Designing an antibody Fv against ribosomal protein bS20

The starting Fv lies across helices of small ribosomal subunit protein bS20 from Bacteroidota, with VH mainly on an early stretch of the sequence and VL mainly on a later one. Every structure and binding outcome here is a computational prediction, not a measurement.

Target: MPCCFCIISVVQERLHNRYYAKTTRNAIKKLRETTEKEAAAEQYPVVAAMLDKLAKNNVIHKNKANNLKSQLAQHVNNL

Starting design: VH: QVQLQQPGAELVKPGASVKLSCKASGYTFTDHQMHWVKQRPGHGLEWIGEILPKKGITNYNEKIQKKATLTADKSSSTAFMQLSSLTSEDSAVYYCARGENDSYMDVWGAGTTVTVSS VL: DILLTQSPAILSVSPGERVSFSCRASQSVSAGLHWYQQRTNGSPRLLIKYGKLLASGIPSRFSGSGSGTDFTLSINSVESEDIANYYCQQDMDLRPTFGSGTKLEIK

Numbering is sequential along each chain. Binder residues are marked VH or VL, and unmarked residues are the target's. CDR-H2 covers Q12, L15, H16 and Y19, while CDR-H3 reaches H16, Y20, M50 and K53. The VL loops meet V46, A49, D52, K53, K56, N57 and E13. Each trial is compared with the parent, the best design so far.

Trial 1 combines VH Q33M, VH N59Y and VL G32N, and predicted affinity is lower. None of the original residues has a steady target contact, and the variant cannot be placed reliably, so the cause is unclear.

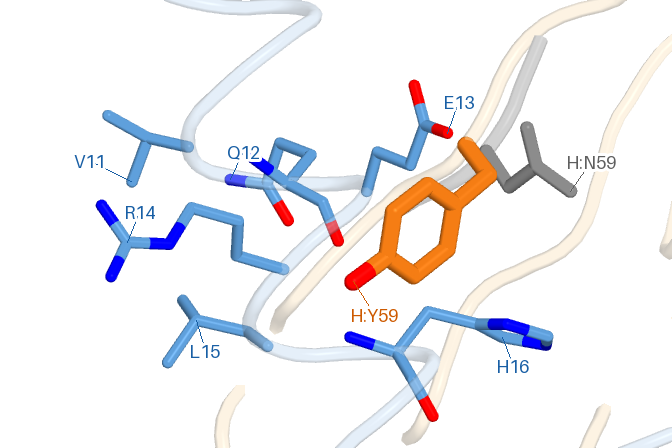
VH N59Y, overlaid on the parent's pose near Q12, E13 and H16, with the old side chain gray, the new one orange and target residues blue. Here and below, any dashes link polar atoms that lie close in one sampled model; some don't hold up in repeat predictions, and the text doesn't count them.

Trial 2, with VH T30M, VH I57Y and VL A31L, is expected to be a weaker binder. In the parent, VH I57 rests against L15 and H16, while the other two graze Y19 and A49. All three side chains grow, so crowding is plausible, but the pose is too uncertain to tell.

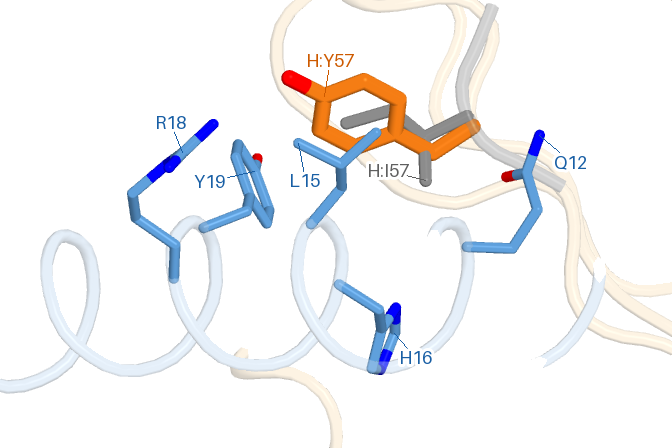
VH I57Y beside L15, H16 and Y19.

Trial 3 makes VH D102P, VH S103N and VL D93S, and predicted affinity is much higher. In CDR-H3, proline gives up aspartate's salt bridge to K53 and hydrogen bond to H16, and settles against M50. VH N103 adds a hydrogen bond to Y20, VH N101 reaches T23, and VL 93 stays peripheral. A stiffer loop with less charge to bury may suit this partly hydrophobic patch. All three swaps enter the parent.

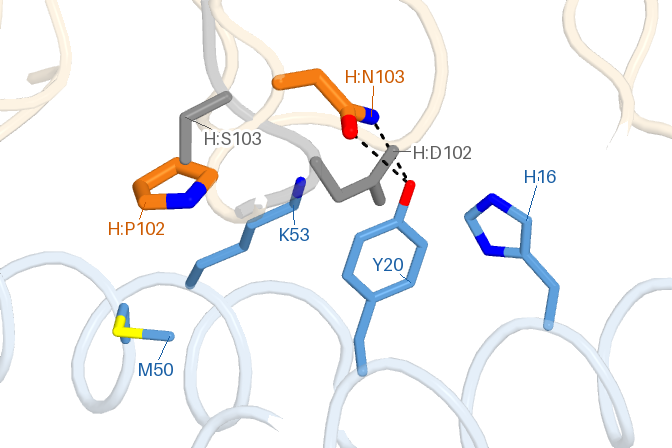
VH D102P and S103N among H16, Y20, M50 and K53.

In trial 4, the pairing of VL A31S and VL D91L is computed to be unfavorable. Serine loses a faint contact with A49, and leucine loses the backbone hydrogen bond from VL 91 to K53. Since that bond uses the main chain, leucine may be shifting CDR-L3.

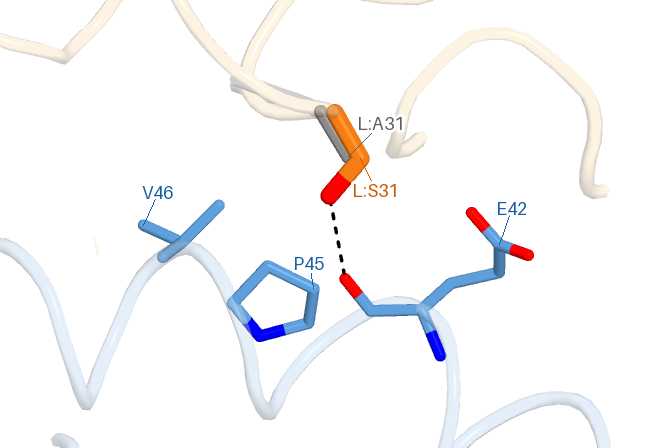
VL A31S near E42, P45 and V46, with the parent overlaid on the new pose.

Trial 5 tries VH H32F, VH N59Q and VL S30H, leaving predicted affinity about level. The longer glutamine reaches H16 and bonds to the Q12 backbone, but histidine loses serine's hydrogen bond to D52, and phenylalanine has no steady contact. Gains and losses may cancel, and the parent stays.

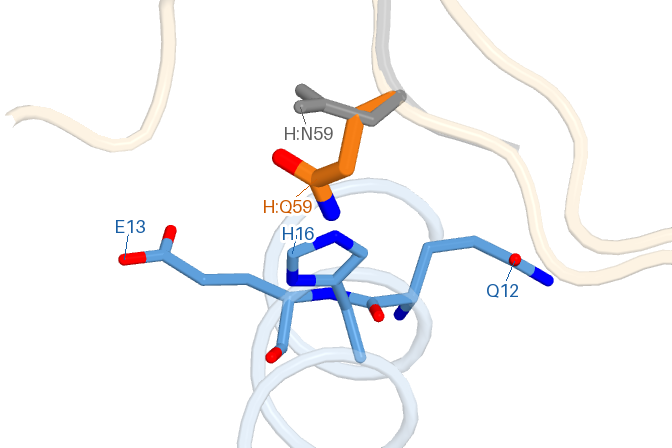
VH N59Q beside Q12, E13 and H16.

Trial 6 brings VH Q33N, P102H and N103S, which together are computed to be neutral. VH 33 and 103 both lose hydrogen bonds to Y20. The histidine ring, however, lies against Y19 and Y20 while its backbone bonds to K53, perhaps compensating. Nothing is carried forward.

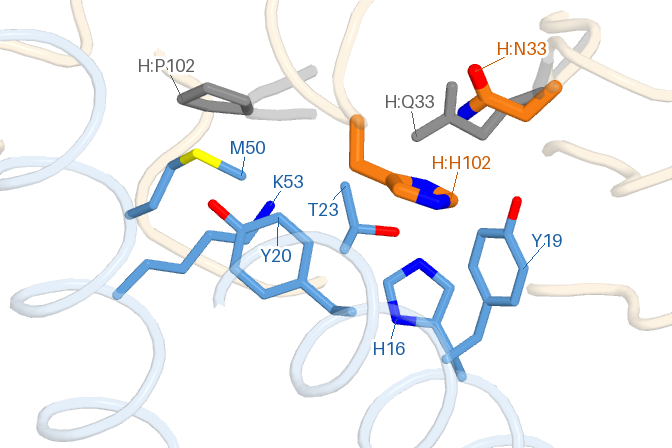
VH P102H and Q33N near Y19, Y20, M50 and K53.

With VH N101D, VL S30D and VL M92L, trial 7 is expected to be a much weaker binder. The original residues hydrogen-bond to T23, D52 and N57 respectively, and VL M92 also lies along D52 and K53. No dependable pose emerges, though an aspartate at VL 30 would plausibly repel D52.

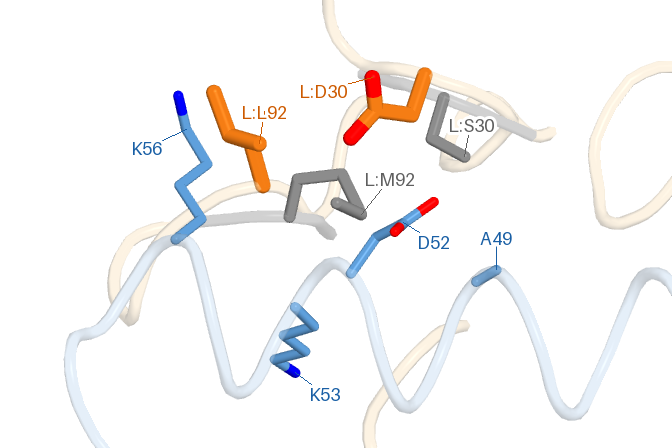
VL M92L and S30D, overlaid on the parent's pose near D52, K53 and K56.

Trial 8 pairs VH N59S with VL G32F, and predicted affinity falls sharply. The parent's residues only brush H16 and A49. The variant's placement is uncertain, but a phenyl ring may not fit where glycine sits so near the helix.

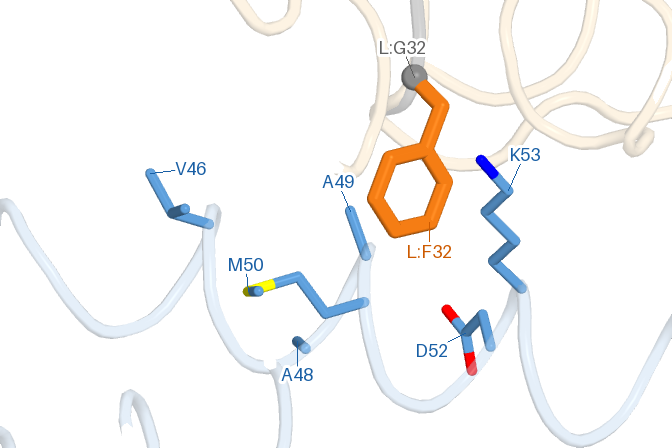
VL G32F, overlaid on the parent's pose near A49, M50 and K53.

The swaps of trial 9, VH P102R, VL S93R and VL L94V, are computed to be unfavorable. VH R102 trades the M50 contact for bonds to H16 and K53. VL R93 brings positive charge close to K56, probably a cost, and the shorter valine nearly loses touch with E13 and N57.

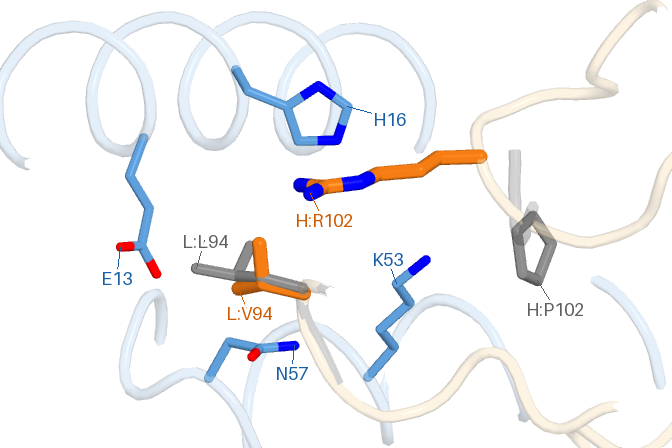
VH P102R and VL L94V near E13, H16, K53 and N57, with the parent overlaid on the new pose.

Trial 10 introduces VL G32N and VL D91N and is expected to be a much stronger binder. In CDR-L1, asparagine fits against A49 and hydrogen-bonds to its backbone, where glycine hardly reached. VL N91 sheds a charge while keeping the backbone bond to K53. The new bond is the visible gain, though the swaps' shares cannot be separated and VL G32N also appeared in trial 1. Both join the parent.

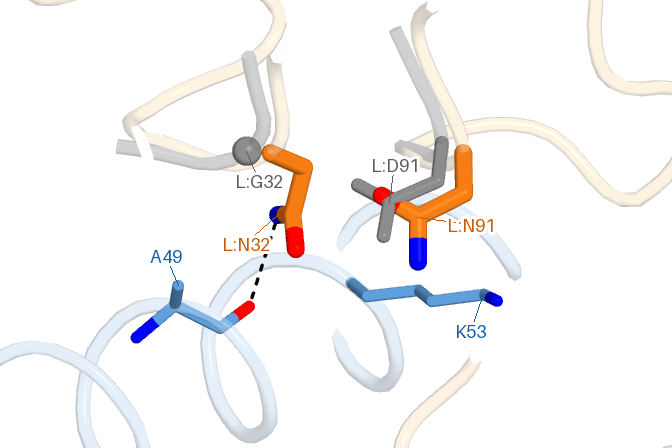
VL G32N and D91N with A49 and K53.

For trial 11, VH L52F, VH N101Y and VL S30T, predicted affinity is far lower. The rings add contact, phenylalanine with H16 and Y20, and tyrosine with T23 and M50. Yet the hydrogen bonds from VL 30 to D52 and from the VH T58 backbone to Q12 disappear. The added bulk may push CDR-H2 out of position.

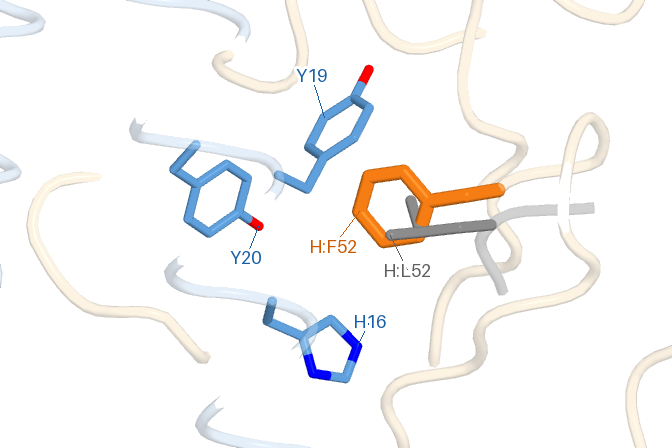
VH L52F against H16, Y19 and Y20.

Trial 12 tests VH N59Y with VL L94N, and predicted affinity is essentially unchanged. Tyrosine covers E13 and H16, while VL 94 leaves E13 and N57 to touch H16 and bond to N17. This looks like an even exchange, and the parent stands.

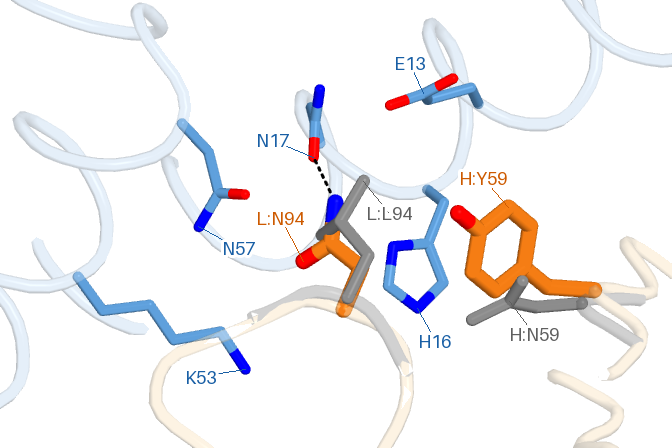
VL L94N and VH N59Y near E13, H16, N17 and N57.

Trial 13, carrying VH N101R, VL Q27E and VL L53G, is expected to bind more weakly. Arginine leans on T23, and glutamate turns a hydrogen bond with K56 into a salt bridge. Glycine loses light contacts with E42 and V46 and may loosen CDR-L2, but the contacts do not clearly explain the decline.

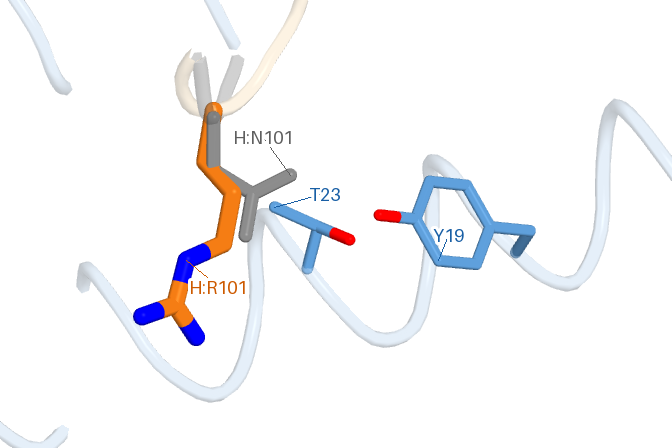
VH N101R near Y19 and T23.

In trial 14, VH Q33M, VH T58I and VL S93V raise predicted affinity. Valine rests against K56, plausibly suiting the hydrocarbon stem of the lysine. Isoleucine keeps the backbone bond to Q12, and methionine gives up a hydrogen bond to Y20. Elsewhere, VH D31 gains a backbone bond to Y19 and VH N59 meets Q12, although VH E62 nears the like-charged E13. The three swaps pass into the parent together.

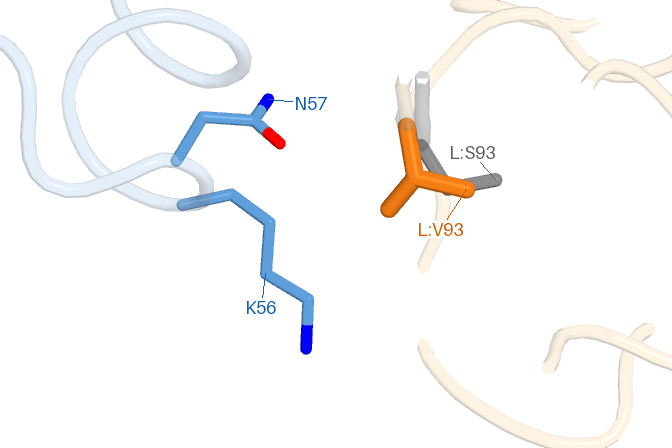
VL S93V beside K56 and N57.

Trial 15 makes VL Y50S and VL N91P, a pair computed to be strongly unfavorable. Serine removes the ring covering V46 and A49, and proline may distort the backbone that bonds to K53. Without a trustworthy pose, either could be responsible.

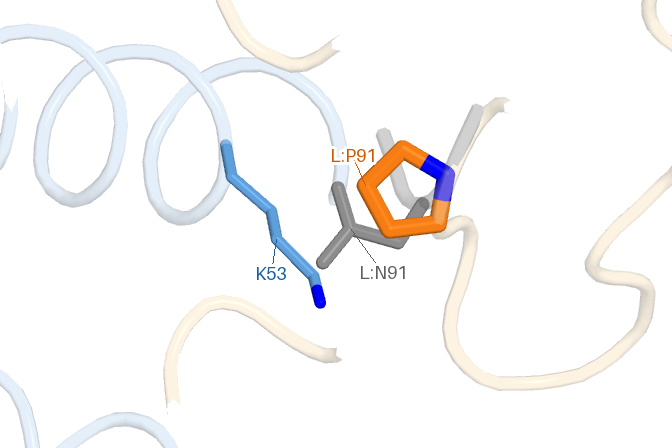
VL N91P, overlaid on the parent's pose beside K53.

Trial 16 applies VH I57V, VL N91D and VL V93D, and predicted affinity drops. VL D93 forms a salt bridge with K56, and VL D91 keeps the bond to K53. However, the shorter VH V57 loses Y19, as does VH P102, and VH E62 loses a hydrogen bond to S9. An exposed salt bridge may not repay those losses.

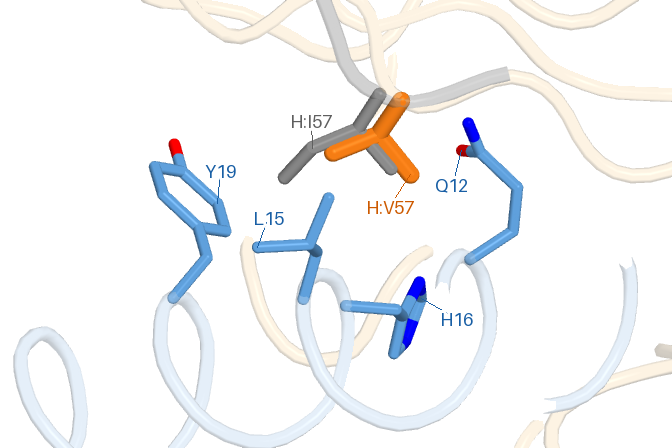
VH I57V near L15, H16 and Y19.

The best design is that of trial 14, with a confidently modelled interface and much higher predicted affinity than the start. It carries VH Q33M, T58I, D102P and S103N, and VL G32N, D91N and D93V.

Final design: VH: QVQLQQPGAELVKPGASVKLSCKASGYTFTDHMMHWVKQRPGHGLEWIGEILPKKGIINYNEKIQKKATLTADKSSSTAFMQLSSLTSEDSAVYYCARGENPNYMDVWGAGTTVTVSS VL: DILLTQSPAILSVSPGERVSFSCRASQSVSANLHWYQQRTNGSPRLLIKYGKLLASGIPSRFSGSGSGTDFTLSINSVESEDIANYYCQQNMVLRPTFGSGTKLEIK

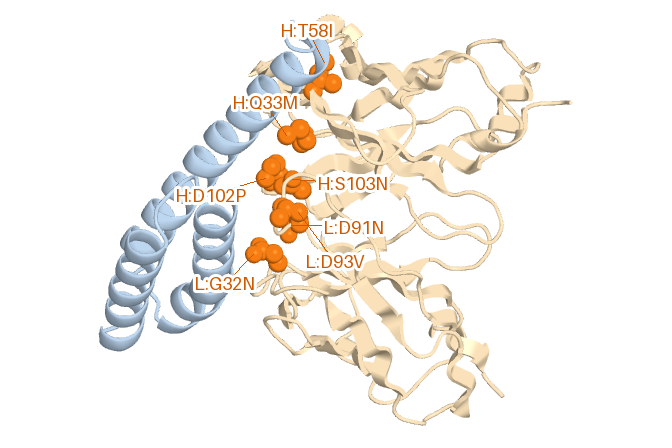
The final complex, with the target pale blue, the binder pale orange and side chains changed from the start as orange spheres.

Because swaps came in groups, the lessons for single positions are inferences. On VH, the predictions favor aliphatic L52 and I57 against the target's L15, H16 and Y19, and a backbone bond from VH 58 to Q12. In CDR-H3 they favor uncharged residues: VH N101 by M50, VH P102 against Y19 and Y20, and VH N103 bonding to H16 and K53 in the final pose.

On VL, they favor small polar side chains where hydrogen bonds form, with VL S30 at D52, VL N32 at the A49 backbone and VL N91 using its main chain at K53. Nonpolar cover comes from VL Y50 over V46 and A49, and from VL M92 and V93 along D52, K53 and K56. They weigh against large rings at VH 52, VH 57 and VL 32, leucine or proline at VL 91, and like charges beside D52 or K56. Neither design that added a salt bridge to K56 improved predicted affinity, so close, neutral contacts look the better choice.